The target is 5'-deoxynucleotidase.

Target sequence: MDEGILEWLHLKNVARAGWVRAGVESPESVAAHSWGMSLLALHLCPQHLDLAKVLSLCLVHDLPEVRVGDLTPHDDCSTKAQDERKAMEELAPQWLSLFDEYEASSTPEAEFVKQLDKLDMGLQAKVYQQEQGIDLDEFISSAKKRISESKLSSFLE

Starting minibinder sequence: QSEEELVYEVLATYNAEKIDKNYNLMQRVAMRKGKSVDFYKAFAKFARENKKAKSPEEKRRVAQEFAERLIEILQ

The two are predicted to dock like this:
């Protein structure tokens, strides 16, 4: 049995910290979030970008969270980037360059995926707000402010 | 001092703000023990109840209930 593969798949059990901390019931996993980003990528990726790379970035960008957990955006830990990169190197060295590309926003594809990350969060917040009646305006507003591409942010209107 | 010992220190404060600020520490400990699902359920309940708590006494009670539950989960 390939224990490395089994560890990757445990990402399905890592909850999105923002939803847990907001008191959302049955919050999505980090893996579900990555799937949501991938679906948005399939629908929205500009023709001039490499779709295979965009999808790959969506799938692997949060893989280190299977070890380090989903860190809070408010509590910036000075070792977060180092811990995540070390985890990524141990978990899946073959995708470390994709992880580094995403973290650095070093290509147009990585920049686009960073936008999809915020878009998925904002859309998911709308779903939870509608379904559970919980006030998640903070998340929707944050996504709108952090998305620079107007075609993407218009989905949150 | 181990991360597990730090979690018990945080929980013993019965302080909702300190519990909230240490979410990731508690998550990591729960993950290592194979208890993350139970942790997420307990924390989400704490978060909802803490939002509804209107007094320091109520916030302390909510924090104590979460602490007792998490201690059970981590045993």
């Amino acid at each position: 049995m390939d224990e490395g593969i089994l560890e990757w798949l445990h990402l399905k059990n890592v909850a999105r910290a923002g939803w847990v901390r907001a008191g959302v019931e049955s919050p999505e996993s980090v893996a579900a979030h990555s799937w949501g980003m991938s679906l948005l990528a399939l629908h929205l990726c500009p023709q001039h970008l490499d779709l295979a790379k965009v999808l790959s970035l969506c799938l692997v960008h949060d893989l280190p969270e299977v070890r380090v957990g989903d860190l809070t955006p408010h509590d910036d830990c000075s070792t977060k980037a180092q811990d995540e990169r070390k985890a990524m190197e141990e978990l899946a060295p073959q995708w470390l360059s994709l992880f580094d590309e995403y973290e650095a926003s070093s290509t147009p594809e990585a920049e686009f995926v960073k936008q999809l990350d915020k878009l998925d969060m904002g859309l998911q917040a709308k779903v939870y707000q509608q379904e559970q009646g919980i006030d998640l305006d903070e998340f929707i507003s944050s996504a709108k402010k952090r998305i620079s591409e107007s075609k993407l942010s218009s989905f949150l209107e | 001092q181990s991360e597990e010992e730090l979690v018990y220190e945080v929980l013993a404060t019965y302080n909702a703000e300190k519990i909230d600020k240490n979410y990731n520490l508690m998550q990591r400990v729960a993950m290592r023990k194979g208890k993350s699902v139970d942790f997420y359920k307990a924390f989400a309940k704490f978060a909802r109840e803490n939002k509804k708590a209107k007094s320091p006494e109520e916030k302390r009670r909510v924090a104590q209930e979460f602490a007792e539950r998490l201690i059970e989960i981590l045993q």

All structures and effects on binding here are computed predictions, not measurements.

## Round 1

If the binder's Ala44 to Val mutation were adopted, would it be worth keeping? Yes, predicted binding improves with it.

Ala44, on helix 3, touches only the target's Gly23. Valine keeps that contact and also reaches target Val20, Val24 and Glu25, so its branched, nonpolar side chain probably fills space that alanine leaves empty. Binder Arg48 also gains a hydrogen bond to target Gln132. This variant becomes the current lead.

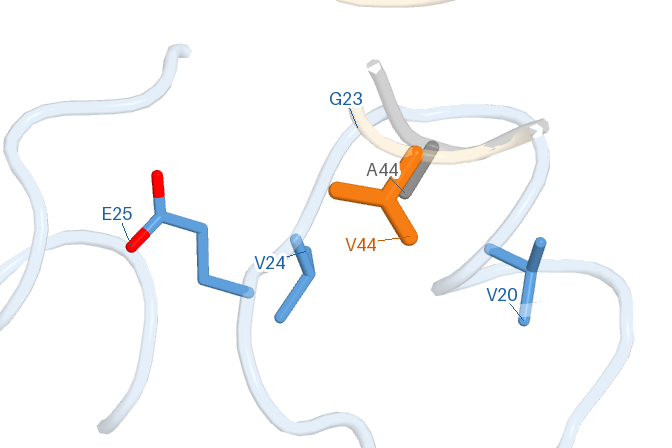
Ala44 to Val, with the old side chain in gray, the new one in orange, and target Val20, Gly23, Val24 and Glu25 in blue. In every panel, a dashed line is a polar contact in that particular model; the text follows the consensus of the predictions, so the two can differ.

## Round 2

Say we change the binder's Arg48 to Phe: gain, loss, or no real change in binding? A predicted loss.

On helix 3, Arg48 forms a salt bridge with target Glu25 and hydrogen bonds to Gln132 and the Gly23 backbone. Phenylalanine merely grazes Gly23. An uncharged ring cannot replace those polar interactions, which likely explains the decline. Arg48 stays.

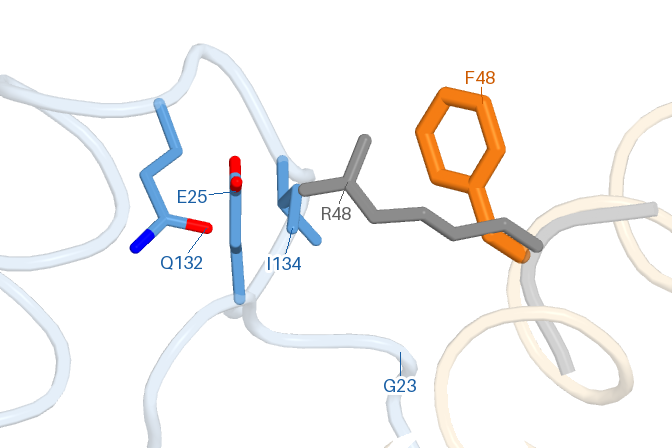
Arg48 to Phe, with target Gly23, Glu25, Gln132 and Ile134.

## Round 3

What is the net effect of giving the current lead both Lys21 to His and Tyr40 to Ile? A net loss in modelled binding.

Position 21, on helix 2, only skims the target with either side chain. Tyr40, on helix 3, rests against target Val14, Ala15 and Val20 and hydrogen bonds to the Ala15 backbone. Isoleucine gives up that bond and Val14 while picking up Pro27. Elsewhere, binder Asn24 gains a hydrogen bond to target Asp75. Position 40 is the likelier cause, but the mutations are not tested separately, and both are dropped.

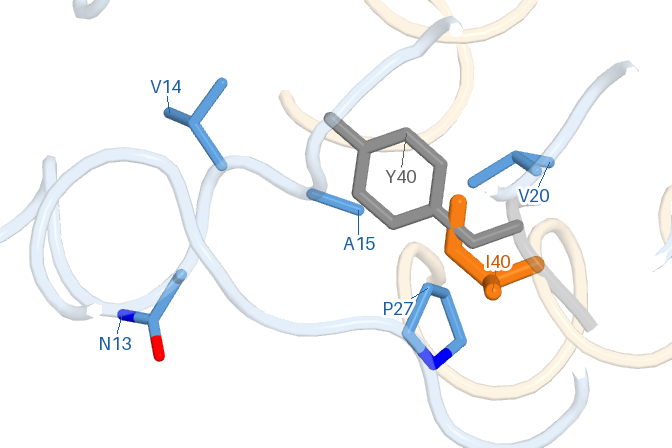
Tyr40 to Ile, with target Val14, Ala15, Val20 and Pro27.

## Round 4

Tyr40 to Phe in the binder: keep or toss? Either, since predicted binding is about the same.

Phenylalanine lacks the hydroxyl and loses the hydrogen bond to target Ala15, but its ring still covers Val14, Ala15 and Val20. This suggests that the packing matters more than the bond. Other contacts shift too: binder Tyr23 and Asn24 pick up target Thr72, while binder Val44 lets go of target Val24 and Glu25. The current lead retains tyrosine.

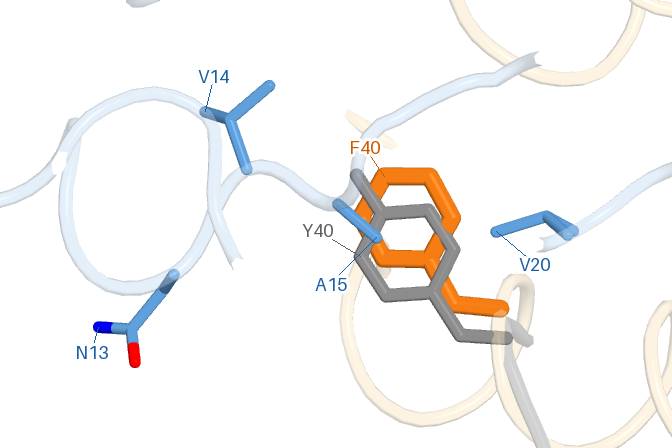
Tyr40 to Phe, with target Asn13, Val14, Ala15 and Val20.

## Round 5

What happens if we take the binder's Tyr40 to His? Binding is predicted to get much weaker.

Histidine keeps only its packing against target Ala15, losing Val14, Val20 and the hydrogen bond. Since phenylalanine manages without that bond, the likely problem is a ring too small and polar for this hydrophobic patch. The mutation is dropped.

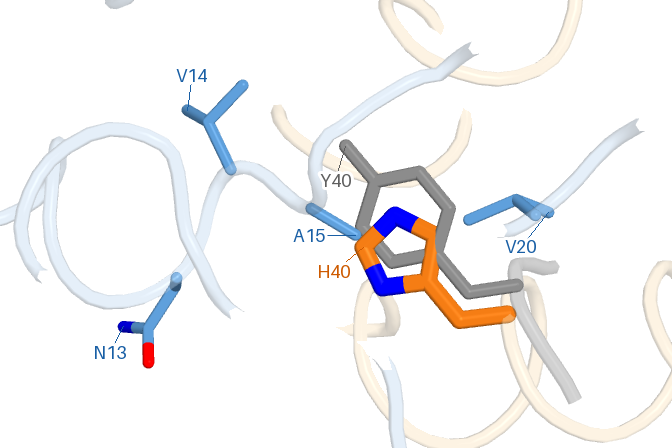
Tyr40 to His, with target Asn13, Val14, Ala15 and Val20.

## Round 6

Would Lys51 to Asp be worth keeping in the binder? No, computed binding declines with it.

Lys51 reaches from helix 3 to lie against target Ala22 and hydrogen bond to its backbone. Aspartate makes no lasting contact, plausibly because it is shorter and cannot donate a hydrogen bond to a backbone carbonyl. Lys51 stays.

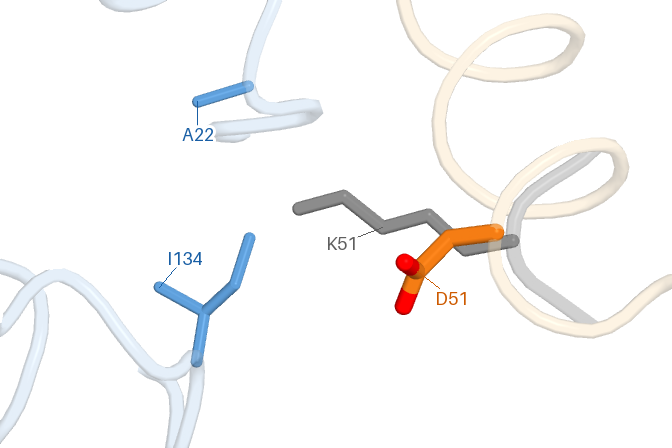
Lys51 to Asp, with target Ala22 and Ile134.

## Round 7

Say we put Tyr40 to Ile and Arg48 to Lys into the binder: gain, loss, or no real change? A loss in predicted binding.

Ile40 again trades target Val14 and the Ala15 hydrogen bond for Pro27. Lys48 preserves the positive charge and the salt bridge to target Glu25, but lacks arginine's hydrogen bonds to Gly23 and Gln132. Either mutation could contribute, and neither is kept.

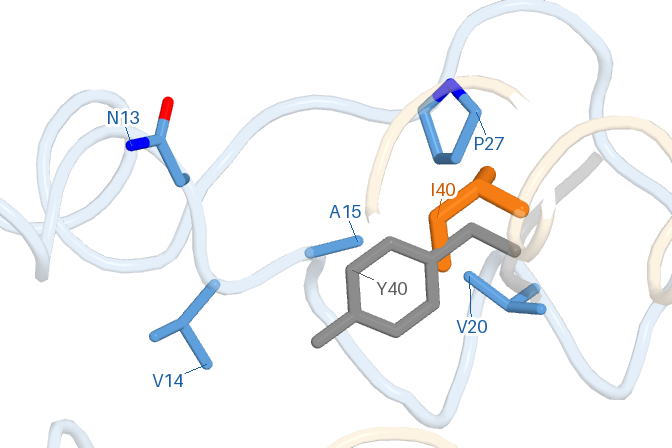
Tyr40 to Ile, beside target Asn13, Val14, Ala15, Val20 and Pro27.

## Round 8

What is the net effect of altering the current lead with Met31 to Phe and Phe43 to Ser? Binding shows a predicted net loss.

On helix 2, position 31 switches from target Gly69 to His10. On helix 3, Phe43 lies against target Val20 and Arg21, whereas the small, polar serine hardly reaches Val20. Binder Tyr40 loses Val20 as well. Poorer coverage there may outweigh the new hydrogen bonds from binder Asn24 to target Asp75 and from Tyr40 to the target's Asn13 backbone, though neither mutation is isolated. Both are discarded.

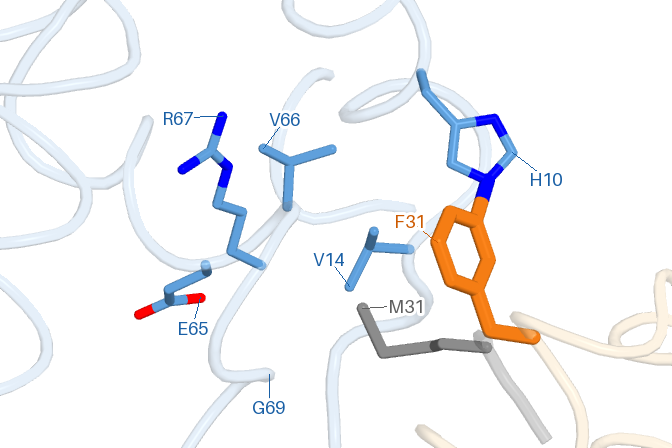
Met31 to Phe, with target His10, Arg67 and Gly69 among the residues drawn.

## Round 9

Gln27 to Phe plus Tyr40 to Phe in the binder: keep or toss? Toss, as modelled binding worsens sharply.

Gln27, on helix 2, sits loosely by target Val14, Ala15, Gly69 and Asp70, while Phe27 presses against Val14 and Gly69. Phe40 again loses the Ala15 hydrogen bond. Because that mutation is neutral alone, suspicion falls on Phe27 or the combination. A bulky ring may suit this spot poorly, although the contacts show no clear reason.

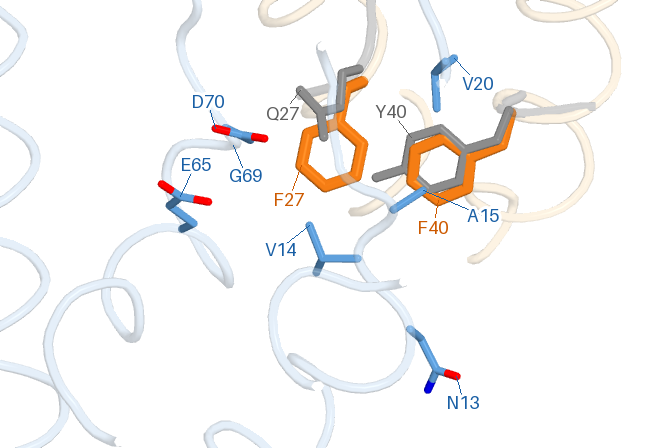
Tyr40 to Phe and Gln27 to Phe, with target Val14, Ala15, Val20, Gly69 and Asp70.

## Round 10

What happens if we go with Met26 to Leu and Arg32 to Glu in the binder? Predicted binding improves.

Neither helix 2 position holds a steady contact with the target, before or after. Binder Asn24 gains a hydrogen bond to target Asp75, but that also happens in the losing rounds 3 and 8, so the contacts leave the gain unexplained. Altered packing or charge balance within the binder might help position the helix. Both mutations enter the current lead, with their separate contributions unknown.

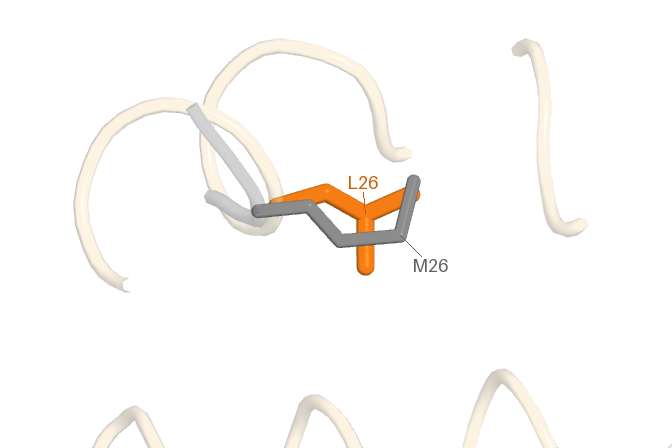
Met26 to Leu, with no target residue near enough to be drawn.

## Round 11

If the binder adopted Tyr40 to Arg and Arg48 to Leu, would they be worth keeping? No, expected binding declines steeply.

Arg40 touches target Ala15 and Pro27 but loses Val14, Val20 and the hydrogen bond. Leu48 still meets target Gly23, without the backbone hydrogen bond or the Glu25 salt bridge. Binder Met31 also leaves target Gly69. Both mutations look mismatched, putting a charge on a nonpolar patch and a nonpolar group beside an acid, and both are dropped.

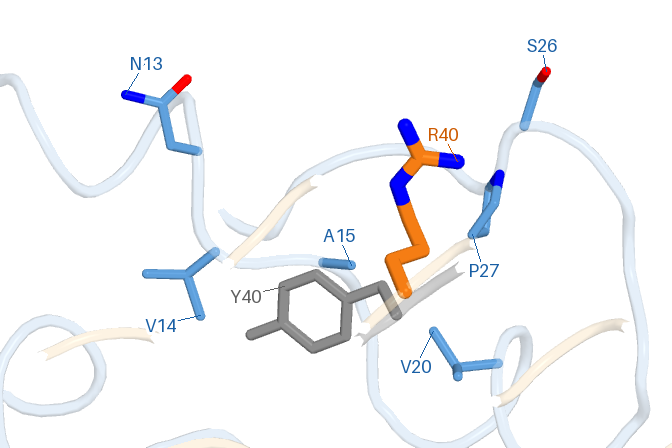
Tyr40 to Arg, with target Val14, Ala15, Val20, Ser26 and Pro27.

## Round 12

Say we engineer only Tyr40 to Arg into the binder: gain, loss, or no real change? A large predicted loss.

Here arginine contacts target Val20 and Pro27 while abandoning Val14 and Ala15, and binder Met31 again loses target Gly69. This mutation is damaging even with Arg48 intact, probably because a flexible, charged chain covers the patch poorly. Tyr40 stays.

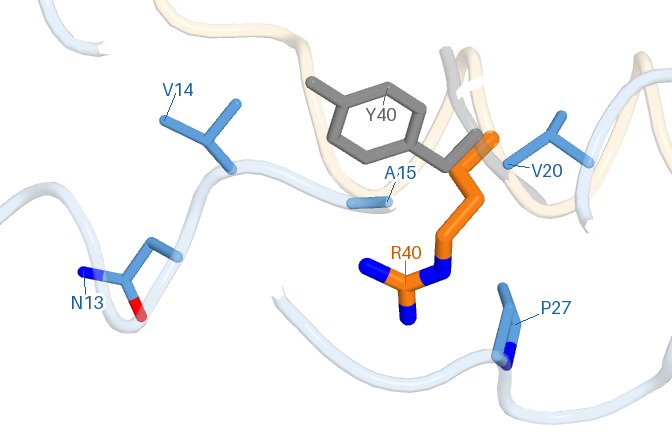
Tyr40 to Arg, beside target Asn13, Val14, Ala15, Val20 and Pro27.

## Round 13

What is the net effect of Tyr23 to Asp on the current lead? A large net loss in computed binding.

Tyr23, on helix 2, lies against target Ala17, Val20 and Arg21. With aspartate, the binder cannot be placed reliably on the target, so its new contacts are unknown. Replacing a broad ring with a short acid probably removes an anchor, and the mutation is rejected.

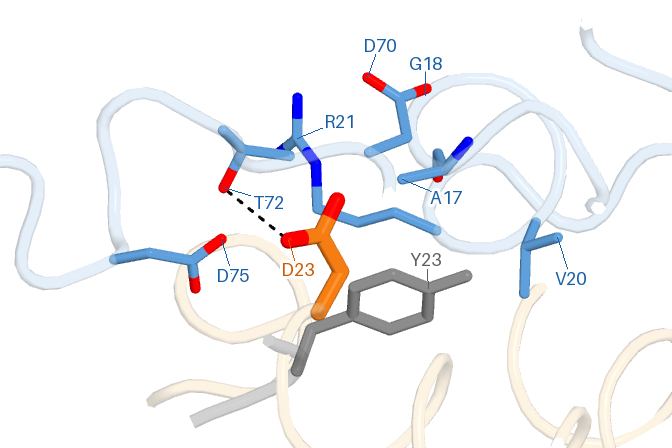
Tyr23 to Asp, with target residues including Ala17, Val20, Arg21, Asp70 and Asp75.

## Round 14

Gln27 to Tyr with Phe43 to Tyr in the binder: keep or toss? Toss, because predicted binding is far worse.

Tyr27 still meets target Gly69, and Tyr43 still meets Val20 and Arg21. The losses lie elsewhere: binder Met31 parts from target Gly69, and binder Tyr40 from target Val14. Added bulk may disturb these neighbors. The result echoes the ring at position 27 in round 9, but the new hydroxyl at 43 could also be responsible.

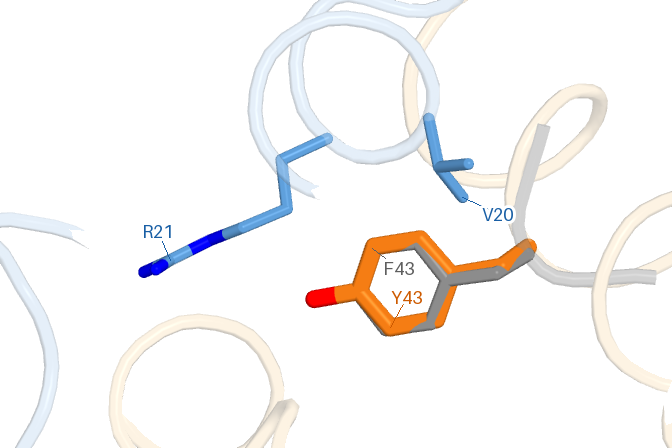
Phe43 to Tyr, with target Val20 and Arg21.

## Round 15

What happens if we change the binder's Phe43 to Ile? Modelled binding gets much weaker.

Isoleucine holds on to target Val20 but no longer reaches Arg21. Binder Asn24 also moves its hydrogen bond from target Asp75 to the Val68 backbone. Hydrophobicity alone seems insufficient here, with the reach and flat face of phenylalanine likely mattering too. Phe43 stays.

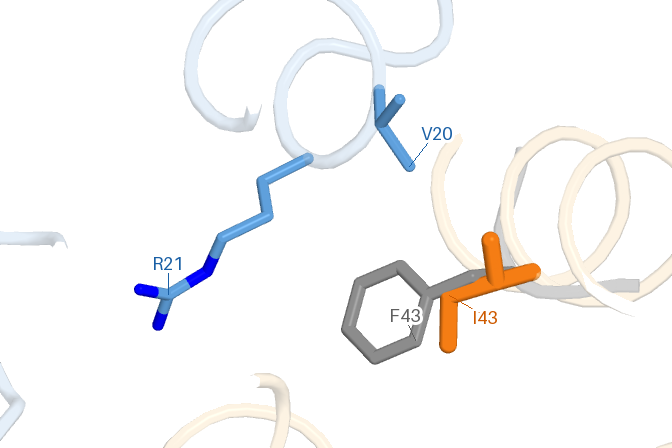
Phe43 to Ile, with target Val20 and Arg21.

## Round 16

Would Asp20 to Asn together with Tyr23 to Glu be worth keeping in the binder? No, predicted binding falls sharply.

Asp20, on helix 2, forms a salt bridge with target Arg21 that neutral asparagine cannot make. Glu23 removes the ring lying against target Ala17, Val20 and Arg21. No dependable bound arrangement emerges. Round 13 suggests that losing Tyr23 could suffice, so the cost of Asn20 is unknown. Neither mutation is kept.

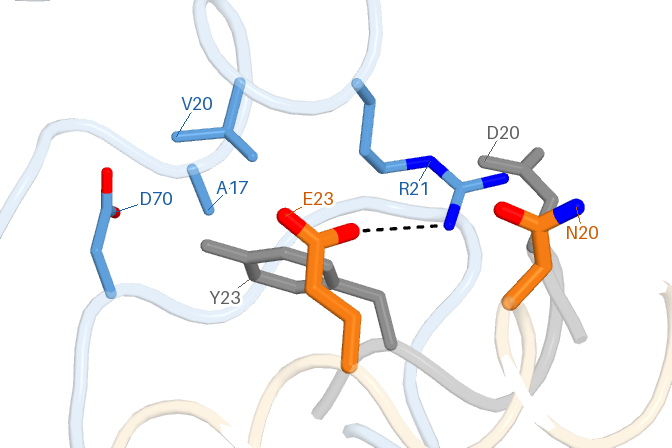
Tyr23 to Glu and Asp20 to Asn, with target Ala17, Val20, Arg21 and Asp70.

## Round 17

Say we mutate the binder's Arg28 to Lys: gain, loss, or no real change? No real change in predicted binding.

Arg28, on helix 2, only brushes target Val68 and Leu71. Lysine keeps the charge and makes no persistent contact, so there seems little to lose. The hydrogen bond from binder Asn24 to target Asp75 disappears too, suggesting it is dispensable. The current lead keeps Arg28.

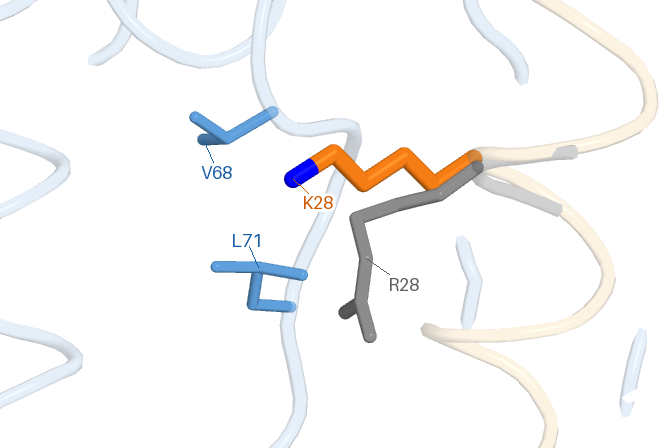
Arg28 to Lys, with target Val68 and Leu71.

## Round 18

What is the net effect of giving the current lead Lys21 to Trp? Essentially none on computed binding.

Lys21 skims target Arg21, His74 and Asp75. Tryptophan settles against His74, while binder Asp20 loses its backbone hydrogen bond to target Arg21. These changes may cancel, or both may be minor. Lys21 is retained.

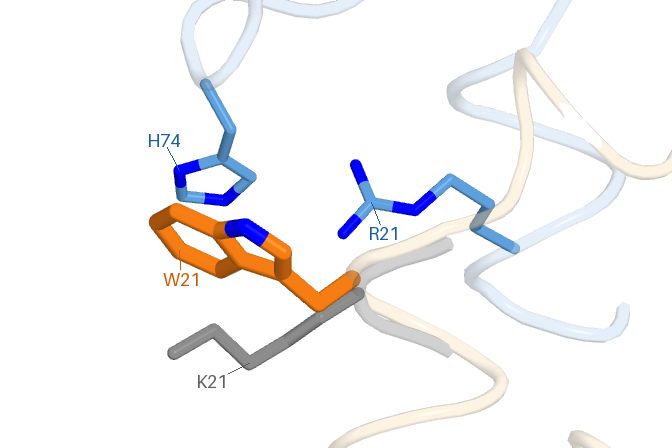
Lys21 to Trp, with target Arg21 and His74.

## Round 19

Tyr23 to Lys in the binder: keep or toss? Toss, since binding is predicted to worsen greatly.

Without the ring against target Ala17, Val20 and Arg21, the binder's placement again becomes uncertain. A positive side chain fails here as the negative ones do, which points to lost packing or poor tolerance of either charge.

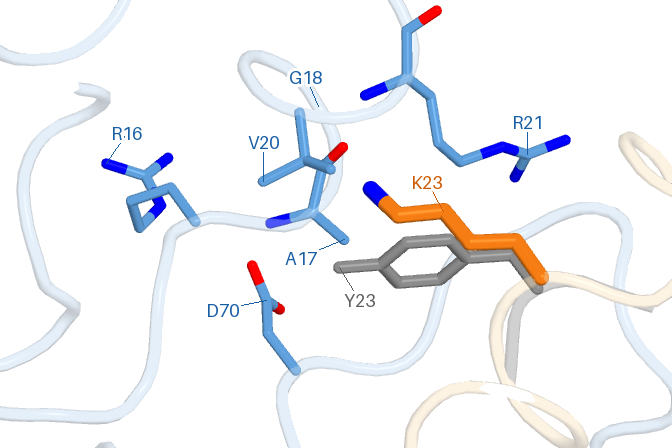
Tyr23 to Lys laid onto the earlier design's pose, with target Arg16, Ala17, Val20, Arg21 and Asp70.

## The resulting design

The best design overall comes from round 10 and carries Met26 to Leu, Arg32 to Glu and Ala44 to Val. Its predicted binding is far better than the starting design's, and its interface is modelled with confidence.

Final sequence: QSEEELVYEVLATYNAEKIDKNYNLLQRVAMEKGKSVDFYKAFVKFARENKKAKSPEEKRRVAQEFAERLIEILQ

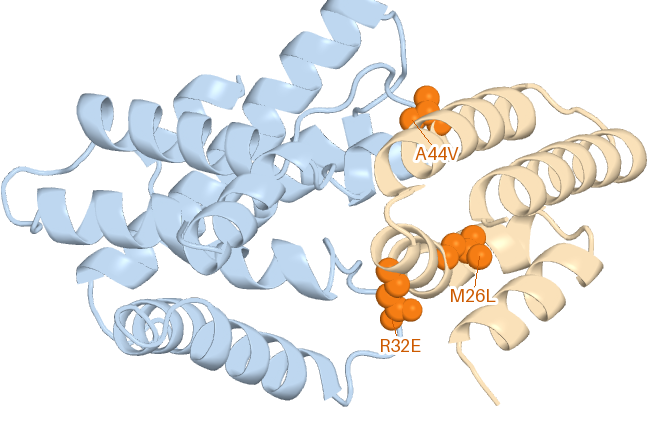
The whole final complex, with the target in pale blue, the binder in pale orange, and side chains that differ from the start as orange spheres.

## What the target wants

The predictions favor nonpolar packing around target Val20, supplied by binder Tyr23, Tyr40, Phe43 and Val44. Tyr23 and Phe43 also cover target Arg21. Position 40 does best with tyrosine or phenylalanine, which reach target Val14, and valine outperforms alanine at 44.

Around this patch, they favor long, positive hydrogen bond donors: binder Arg48 for target Gly23 and Glu25, and binder Lys51 for target Ala22. Binder Asp20 pairs with target Arg21, and binder Gln27 and Met31 meet target Gly69, though none is tested alone. Binder Leu26 and Glu32 help as a pair without steady target contact, while positions 21 and 28 tolerate tryptophan and lysine, respectively.

The predictions argue against a charge at binder position 23, histidine or arginine at 40, isoleucine at 43, phenylalanine at 48 and aspartate at 51. Isoleucine at 40 and aromatic rings at 27 also look unfavorable, although that evidence comes only from paired mutations.